# Substitutions in a nanobody against a PIN domain-containing protein

The target, a PIN domain-containing protein: MKLLLDTHLLLWVAADHPALPDEARAVIEDEDNQLYSSVASMWELVIKSSLGRDDFQVDARVLRRSLIDAGYEELSIESQHAFEVATLPALHRDPFDRLLVGQAISEGIVLLTHDDQIKPYDFAPVRYV

The starting nanobody, numbered sequentially along its chain: QVQLVESGGGMVQPGGSLRLSCAASGFTFSDAYMSWVRRAPGKGPEWVSYINAIGNRTIYADSVKGRFTISRDNAKNTLYLQMNSLKPEDTALYYCARTVLEKHGHEVYWGQGTQVTVSS

The two are predicted to dock like this:
């Protein structure tokens, strides 16, 4: 299965953070899964870190290097991803989360998330863990 | 080659204090998430504390919260654990640990550990 990790899951898995849910860990550890990270998550990290968000105090370049070195596939942002966001109902306002959902739909990749606010996108390929 | 060398252990009476150090080499310490792990006699490893790379986020096991403080000095490539109000159940071999992301898991590096013994 192709899995796109949301930004918090990327932060938690890279750090082996205690907040990483057991279900997320099990799915990430399954060797049959292909793991993706989005450039949108790197952008989110840069912006939210600069805004002083405590949960985003990680150097985006360091995180990206860790993911690439570990063998995660990097997903670029394309115009069709942005266009897909326009089709999403206004279920939630975070532009980074909405772009990740749009990428998942456009690319046929499952978005892995622990965020309850993403759960209502039940028409999209989203897996809550 | 990754090396982690723990020091500062010893014998101390209940209520005493110790400061553990971990000298790190063979990797970019300032990019690494670091932990302290302990192994009491006859028990498996127990996670004690965690600190992020820049040192502004820390987490503690409930058993040590309020008594132990993890810190780091990235200029000296050194991790610290200040242990106050020590109890006999804190008796253990203490390891400094570095975790590296792998595709479907993690690899953990530790040193030889430093012994902490709390007894009357």
């Amino acid at each position: 299965m192709k899995l796109l990790l949301d930004t918090h899951l990327l932060l938690w898995v890279a750090a082996d953070h205690p907040a990483l849910p057991d279900e997320a860990r099990a799915v990430i550890e399954d060797e049959d899964n292909q793991l993706y990270s989005s450039v949108a998550s790197m952008w989110e990290l840069v912006i939210k870190s600069s805004l002083g968000r405590d949960d985003f105090q990680v150097d985006a370049r360091v995180l990206r290097r860790s993911l690439i070195d570990a063998g995660y596939e990097e997903l670029s942002i394309e115009s069709q991803h942005a266009f897909e966001v326009a089709t999403l109902p206004a279920l939630h306002r975070d532009p980074f989360d909405r772009l990740l959902v749009g990428q998942a739909i456009s690319e046929g990749i499952v978005l892995l998330t622990h965020d309850d606010q993403i759960k209502p996108y039940d028409f999209a390929p989203v897996r809550y863990v | 080659q990754v090396q982690l060398v723990e020091s500062g252990g010893g014998m101390v009476q209940p209520g005493g204090s110790l400061r553990l150090s971990c000298a790190a080499s063979g990797f970019t310490f300032s990019d690494a998430y670091m932990s302290w792990v302990r192994r009491a006699p006859g028990k498996g490893p127990e996670w004690v504390s965690y600190i992020n790379a820049i040192g502004n986020r820390t987490i503690y096991a409930d058993s040590v919260k309020g008594r132990f403080t993890i810190s780091r000095d990235n200029a000296k490539n050194t991790l610290y654990l200040q242990m106050n109000s020590l109890k006999p159940e804190d008796t253990a071999l203490y390891y400094c640990a570095r975790t590296v992301l792998e595709k479907h898991g993690h690899e953990v590096y530790w040193g030889q550990g430093t012994q902490v013994t709390v007894s009357s």

All structures and binding effects described here come from computation, not from measurement.

## Y33R

Problem: The binder's Y33, in CDR1, rests against target A14 and A15. What is the verdict on Y33R?

Solution: Detrimental, the prediction says. No reliable bound arrangement emerges, but a charged arginine is plausibly a poorer partner for two alanines than an aromatic ring. The starting sequence remains the working design.

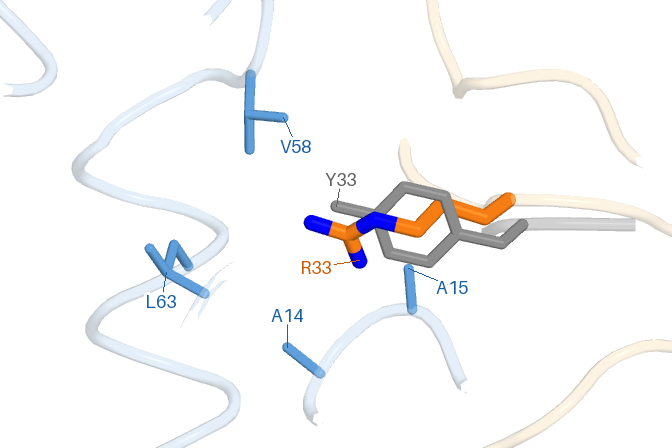
Y33R near target A14, A15, V58 and L63, with the old side chain gray, the new one orange and target residues blue. Here and below, any dashes link polar atoms that lie close in one sampled model; the text follows the consensus of the predictions, so the two can differ.

## K103R and H106L

Problem: In CDR3, K103 shares a backbone-to-backbone hydrogen bond with target A70 and touches G71. Binder H106 hydrogen-bonds to the target's V13 backbone and touches D16. With K103R and H106L, is binding tightened or loosened?

Solution: Greatly loosened, by the look of the model, which cannot place the variant reliably. Leucine cannot form a side-chain hydrogen bond, a possible cause, though either substitution could be responsible.

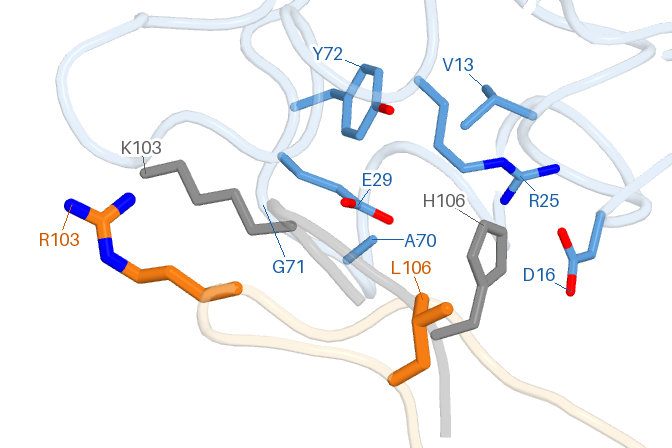
K103R and H106L overlaid on the earlier pose, with target V13, D16, R25, E29 and A70 to Y72.

## I59V

Problem: I59, in CDR2, leans on target H17. After I59V, does the binder attach better than before?

Solution: No, it is predicted to attach about as before. Valine still reaches H17, so isoleucine's extra carbon seems dispensable. The working design keeps I59.

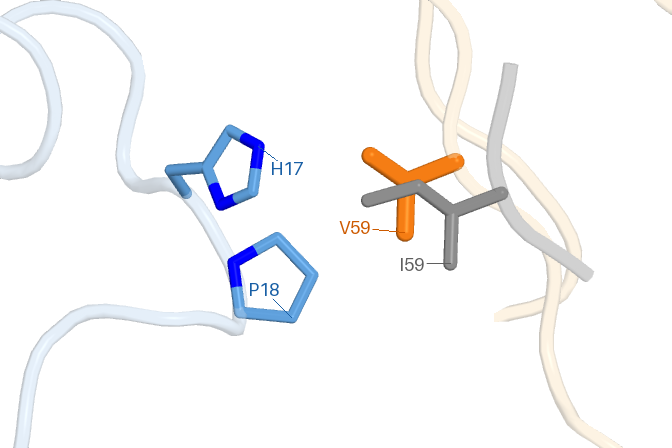
I59V beside target H17 and P18.

## L101W

Problem: L101, in CDR3, nestles among target V13, A14, L67, A70 and Y72. Does L101W reduce affinity?

Solution: Yes, predicted affinity drops sharply, and no trustworthy complex forms. Tryptophan is hydrophobic like this patch, but its rigid double ring probably does not fit where leucine does.

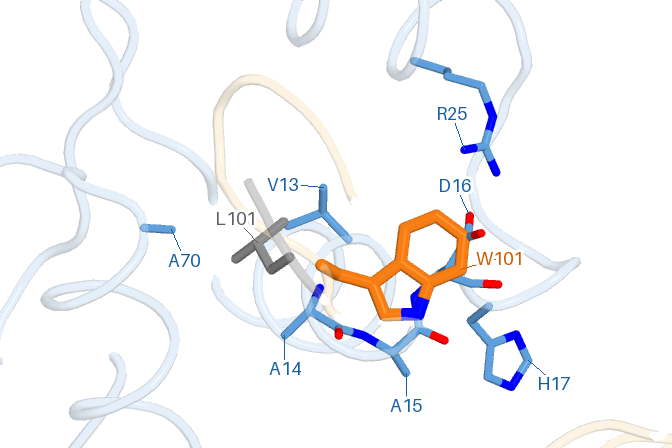
L101W overlaid on the earlier pose, with target V13 to H17, R25 and A70.

## R57Q

Problem: R57, in CDR2, only grazes target D54 and D55. Does R57Q cost us anything in binding?

Solution: No, it gains predicted binding, and R57Q enters the working design. Glutamine brushes the same two aspartates just as lightly. The contacts do not explain why removing a positive charge near them helps.

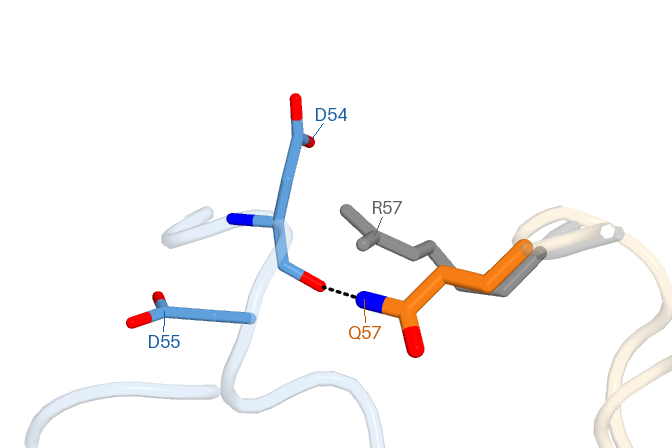
R57Q beside target D54 and D55.

## Y33R in the R57Q background

Problem: With Q57 in the binder, Y33 still lies against target A14 and A15. How does Y33R now affect recognition of the target?

Solution: Modelled recognition suffers. Arginine hydrogen-bonds to the A14 backbone and touches A15, but the new bond apparently does not make up for losing the ring or bringing a charge to a nonpolar spot.

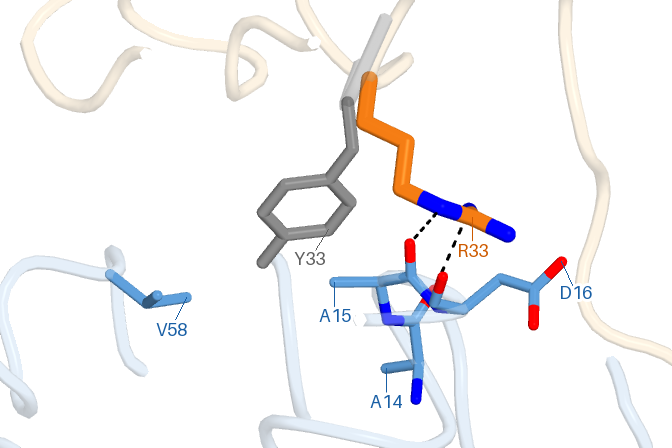
Y33R with target A14, A15, D16 and V58.

## N56T, T99D and H106E

Problem: N56, in CDR2, skims the target's Q57. In CDR3, T99 and H106 both touch target D16, and H106 bonds to the target's V13 backbone. What is the verdict on N56T, T99D and H106E together?

Solution: Strongly detrimental in the prediction, with no dependable placement. Two new acidic side chains beside D16 would probably repel it, though the effects of the three substitutions cannot be separated.

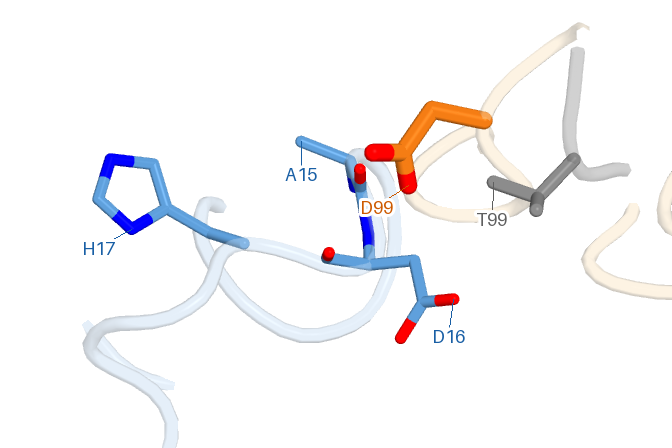
T99D overlaid on the earlier pose, with target A15, D16 and H17.

## Q57R, I59T and L101K

Problem: Binder Q57 grazes target D54 and D55, binder I59 meets target H17, and binder L101 occupies the hydrophobic patch. With Q57R, I59T and L101K, is binding tightened or loosened?

Solution: Much loosened, according to the model, and the binding geometry is uncertain. Burying a lysine charge in the patch is a likely cause, and the variant also undoes the helpful R57Q.

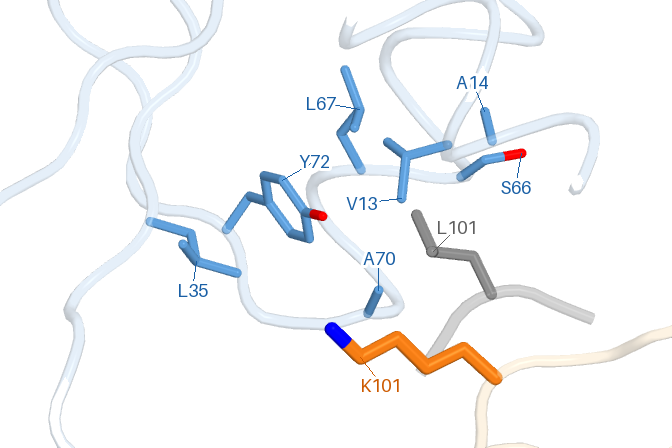
L101K overlaid on the earlier pose, with target V13, A14, L35, S66, L67, A70 and Y72.

## D31M, Y33M and Q57R

Problem: In CDR1, D31 touches target V62 and forms a salt bridge with R65, while Y33 covers target A14 and A15. Binder Q57 sits at the fringe of target D54 and D55. After D31M, Y33M and Q57R, does the binder attach better?

Solution: No, it is expected to attach far less well, and no convincing complex appears. The variant gives up a salt-bridging charge, an aromatic ring and the favorable glutamine, any of which may matter.

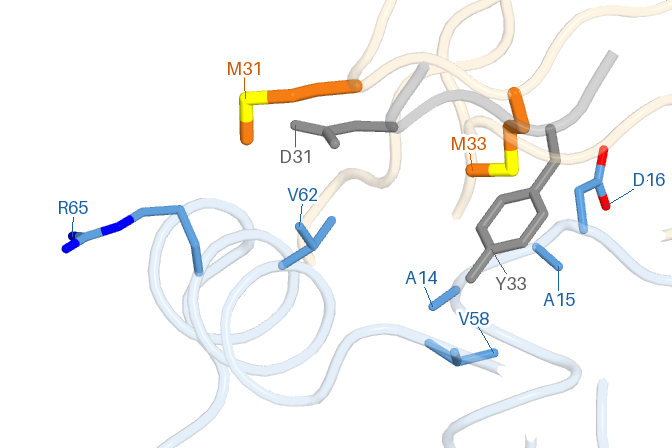
Y33M and D31M with target A14 to D16, V58, V62 and R65.

## L101W and K103V

Problem: Binder L101 sits in the patch around target V13 and Y72, and binder K103 pairs its backbone with that of target A70 and touches G71. Do L101W and K103V reduce affinity?

Solution: Yes, computed affinity falls steeply, leaving no reliable bound structure. L101W alone already causes a large drop, so this says little about K103V.

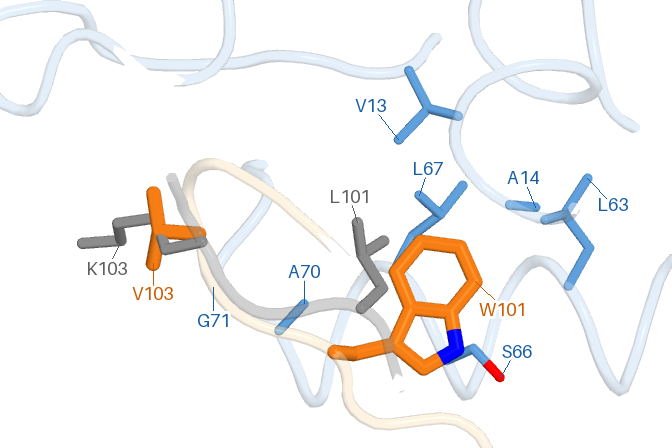
L101W and K103V with target V13, A14, L63, S66, L67, A70 and G71.

## L101H

Problem: The binder's L101 contacts target V13, A14, L67, A70 and Y72. Does L101H cost us anything in binding?

Solution: Yes, much predicted binding is lost, and the variant's position on the target is unresolved. Histidine is closer to leucine in size than tryptophan is, but its flat, polar ring probably suits these largely nonpolar neighbors poorly.

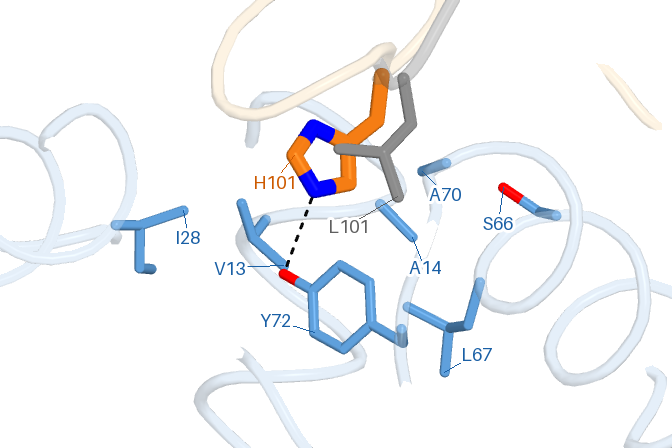
L101H with target V13, A14, I28, S66, L67, A70 and Y72.

## Y50F and T99S

Problem: Y50, in CDR2, lies against target A15 and H17, and T99, in CDR3, against target D16. What do Y50F and T99S do to recognition?

Solution: Predicted recognition improves, and both join the working design. F50 keeps the old contacts and adds target P18, while S99 gains a hydrogen bond to D16. Binder Q57 also picks up a hydrogen bond to target H17. Shedding a hydroxyl may let the ring settle against the proline, and the smaller serine may aim its own hydroxyl more freely, but neither substitution is tested alone.

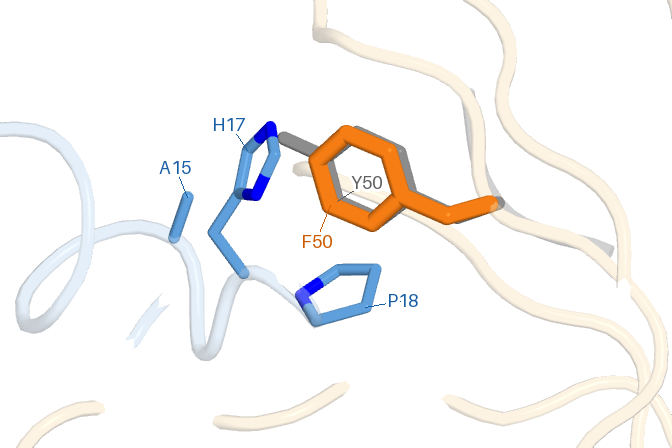
Y50F with target A15, H17 and P18.

## D31F, H104R and H106S

Problem: H104, in CDR3, hydrogen-bonds to the target backbone at I28, D30 and N33 and lies against E29, D30, E31 and L35. Binder D31 touches target V62, and binder H106 engages target V13 and D16. What is the verdict on D31F, H104R and H106S?

Solution: Highly detrimental, as computed, with no credible bound arrangement. Replacing both histidines may break CDR3's bonds to the target backbone, although D31F could contribute too.

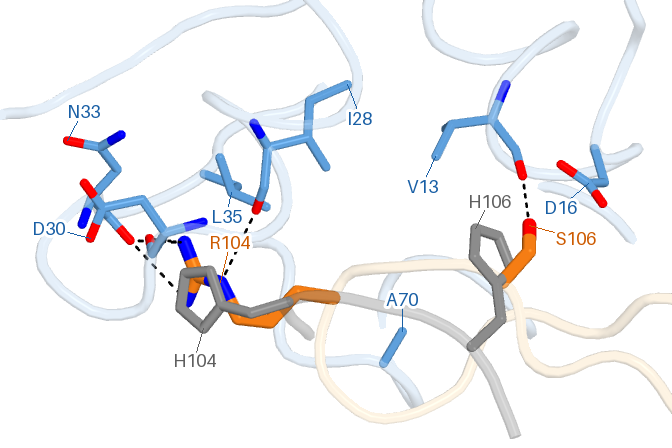
H104R and H106S with target V13, D16, I28, D30, N33, L35 and A70.

## H104F

Problem: Binder H104 rests along target I28 to L35, hydrogen-bonding to the backbone there. With H104F, is binding tightened or loosened?

Solution: Loosened, by the look of the prediction. F104 touches only target E31, and the hydrogen bonds vanish. Binder L101 also loses target L67 and Y72, although binder H106 gains packing against target V13. Histidine's ring nitrogens seem to anchor the loop in a way a purely carbon ring cannot.

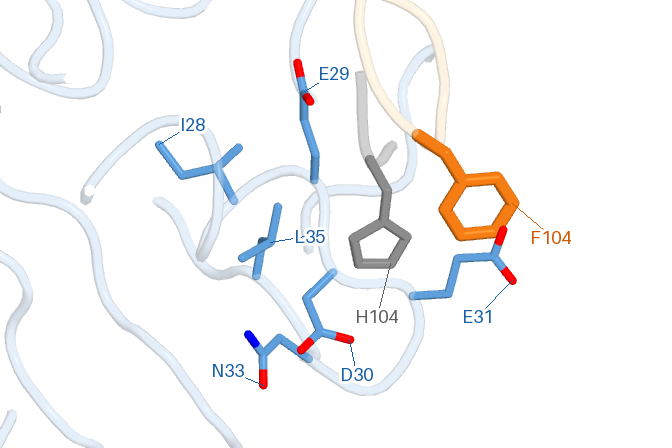
H104F with target I28 to E31, N33 and L35.

## L101V

Problem: In the working design, L101 reaches target V13, A14, L67, A70 and Y72. After L101V, does the binder attach better?

Solution: No, it is predicted to attach far less well, and its placement is doubtful. Valine is nonpolar but shorter, and it branches nearer the backbone. Taken with tryptophan and histidine, this suggests that the patch needs leucine's reach and shape as well as its hydrophobicity.

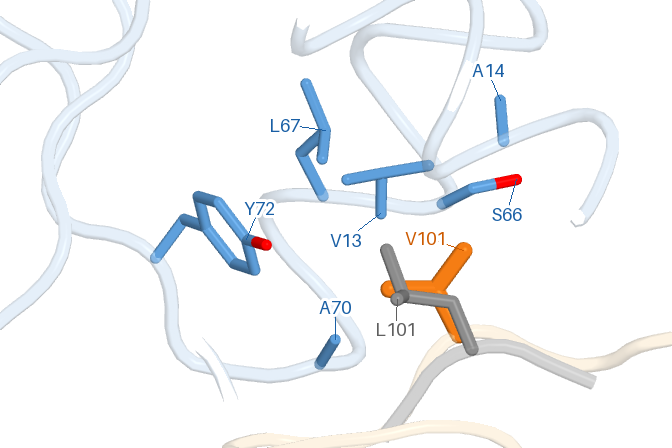
L101V with target V13, A14, S66, L67, A70 and Y72.

## I59M

Problem: Binder I59 now touches both H17 and P18 of the target. Does I59M reduce affinity?

Solution: No, modelled affinity seems steady. Methionine retains only P18, and binder Q57 trades its hydrogen bond to target H17 for one to the target's D54 backbone. These small shifts may cancel out, and I59 stays.

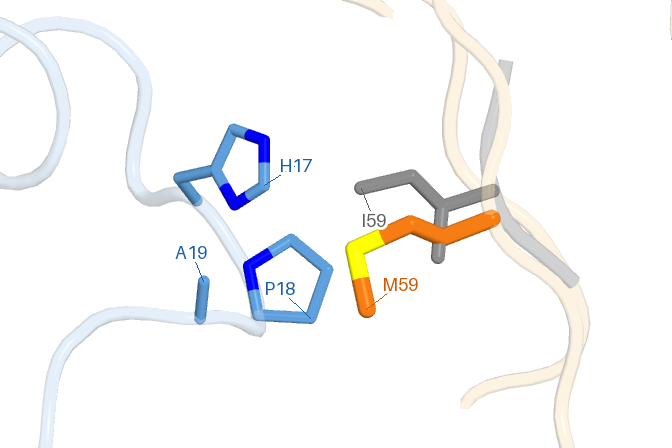
I59M with target H17, P18 and A19.

## I54R, N56G and I59V

Problem: In CDR2, I54 and N56 make glancing contact with the target's Q57, while I59 meets target H17 and P18. Do I54R, N56G and I59V cost us anything?

Solution: No cost; predicted binding holds. R54 merely brushes target Q57 and D59, G56 has no lasting contact, and V59 keeps P18. This edge of the interface appears tolerant, but none of the three is carried forward.

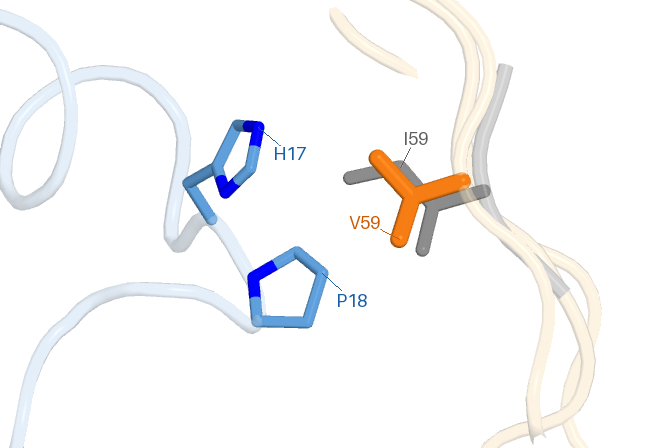
I59V with target H17 and P18.

## N52S, A53P and H106Y

Problem: In CDR2, N52 scarcely reaches the target's Q57, and A53 has no consistent contact. In CDR3, H106 bonds to the target's V13 backbone and touches D16. How do N52S, A53P and H106Y affect recognition?

Solution: Recognition is predicted to improve, and all three enter the working design. Y106 keeps the hydrogen bond and the D16 contact while also pressing against V13. S52 and P53 make no stable contact with the target. Binder Q57 switches its bond from target H17 to the D54 backbone, and binder L101 loses target A14 and L67. Tyrosine's larger, still hydrogen-bonding ring may help, as may proline stiffening CDR2, but the gain belongs to the set.

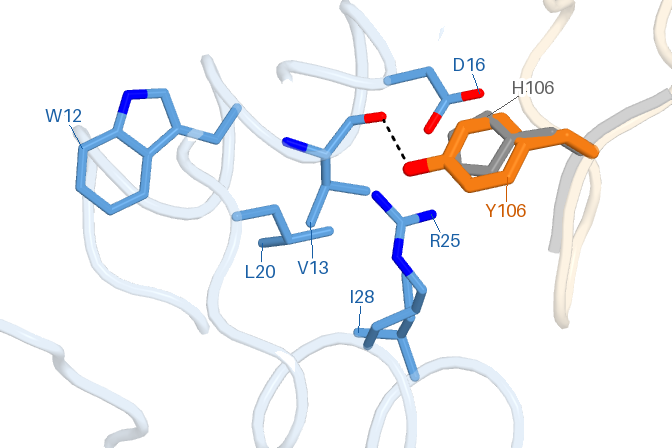
H106Y with target W12, V13, D16, L20, R25 and I28.

## What this target wants from a binder

The best design overall carries Y50F, N52S, A53P, R57Q, T99S and H106Y. It is predicted to bind far better than the starting nanobody, and its interface is modelled with confidence.

Its sequence: QVQLVESGGGMVQPGGSLRLSCAASGFTFSDAYMSWVRRAPGKGPEWVSFISPIGNQTIYADSVKGRFTISRDNAKNTLYLQMNSLKPEDTALYYCARSVLEKHGYEVYWGQGTQVTVSS

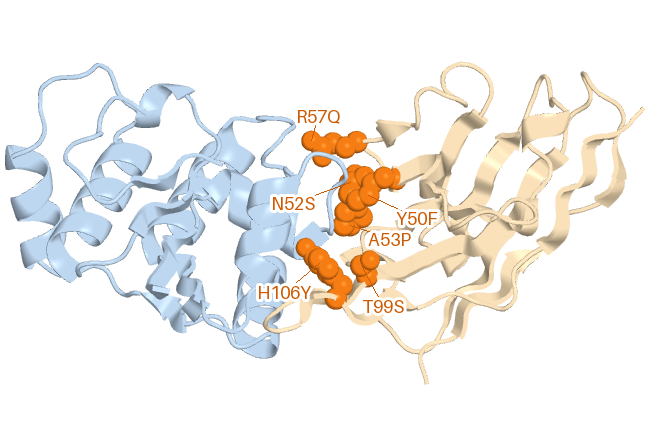
The whole final complex, with the target pale blue, the binder pale orange and side chains that differ from the start as orange spheres.

The predictions favor an interface carried by CDR3. Binder position 101 does best with leucine, set against target V13, A70 and Y72. Position 104 favors histidine, which bonds to the target backbone at I28 and D30, while binder K103 contributes a backbone bond to target A70. The favored combinations have a hydrogen-bonding ring at 106, facing target V13, and a small hydroxyl side chain at 99, facing target D16.

Aromatic binder residues supply the supporting surface, with Y33, framework W47 and F50 together covering target A15, H17 and P18. Glutamine is preferred to arginine at binder position 57, whereas 54, 56 and 59 tolerate some variation.

The predictions argue against a bulkier, shorter or polar residue at 101, phenylalanine at 104 and arginine at 33. Acidic side chains facing target D16 also look best avoided, though that evidence comes only from a combined variant.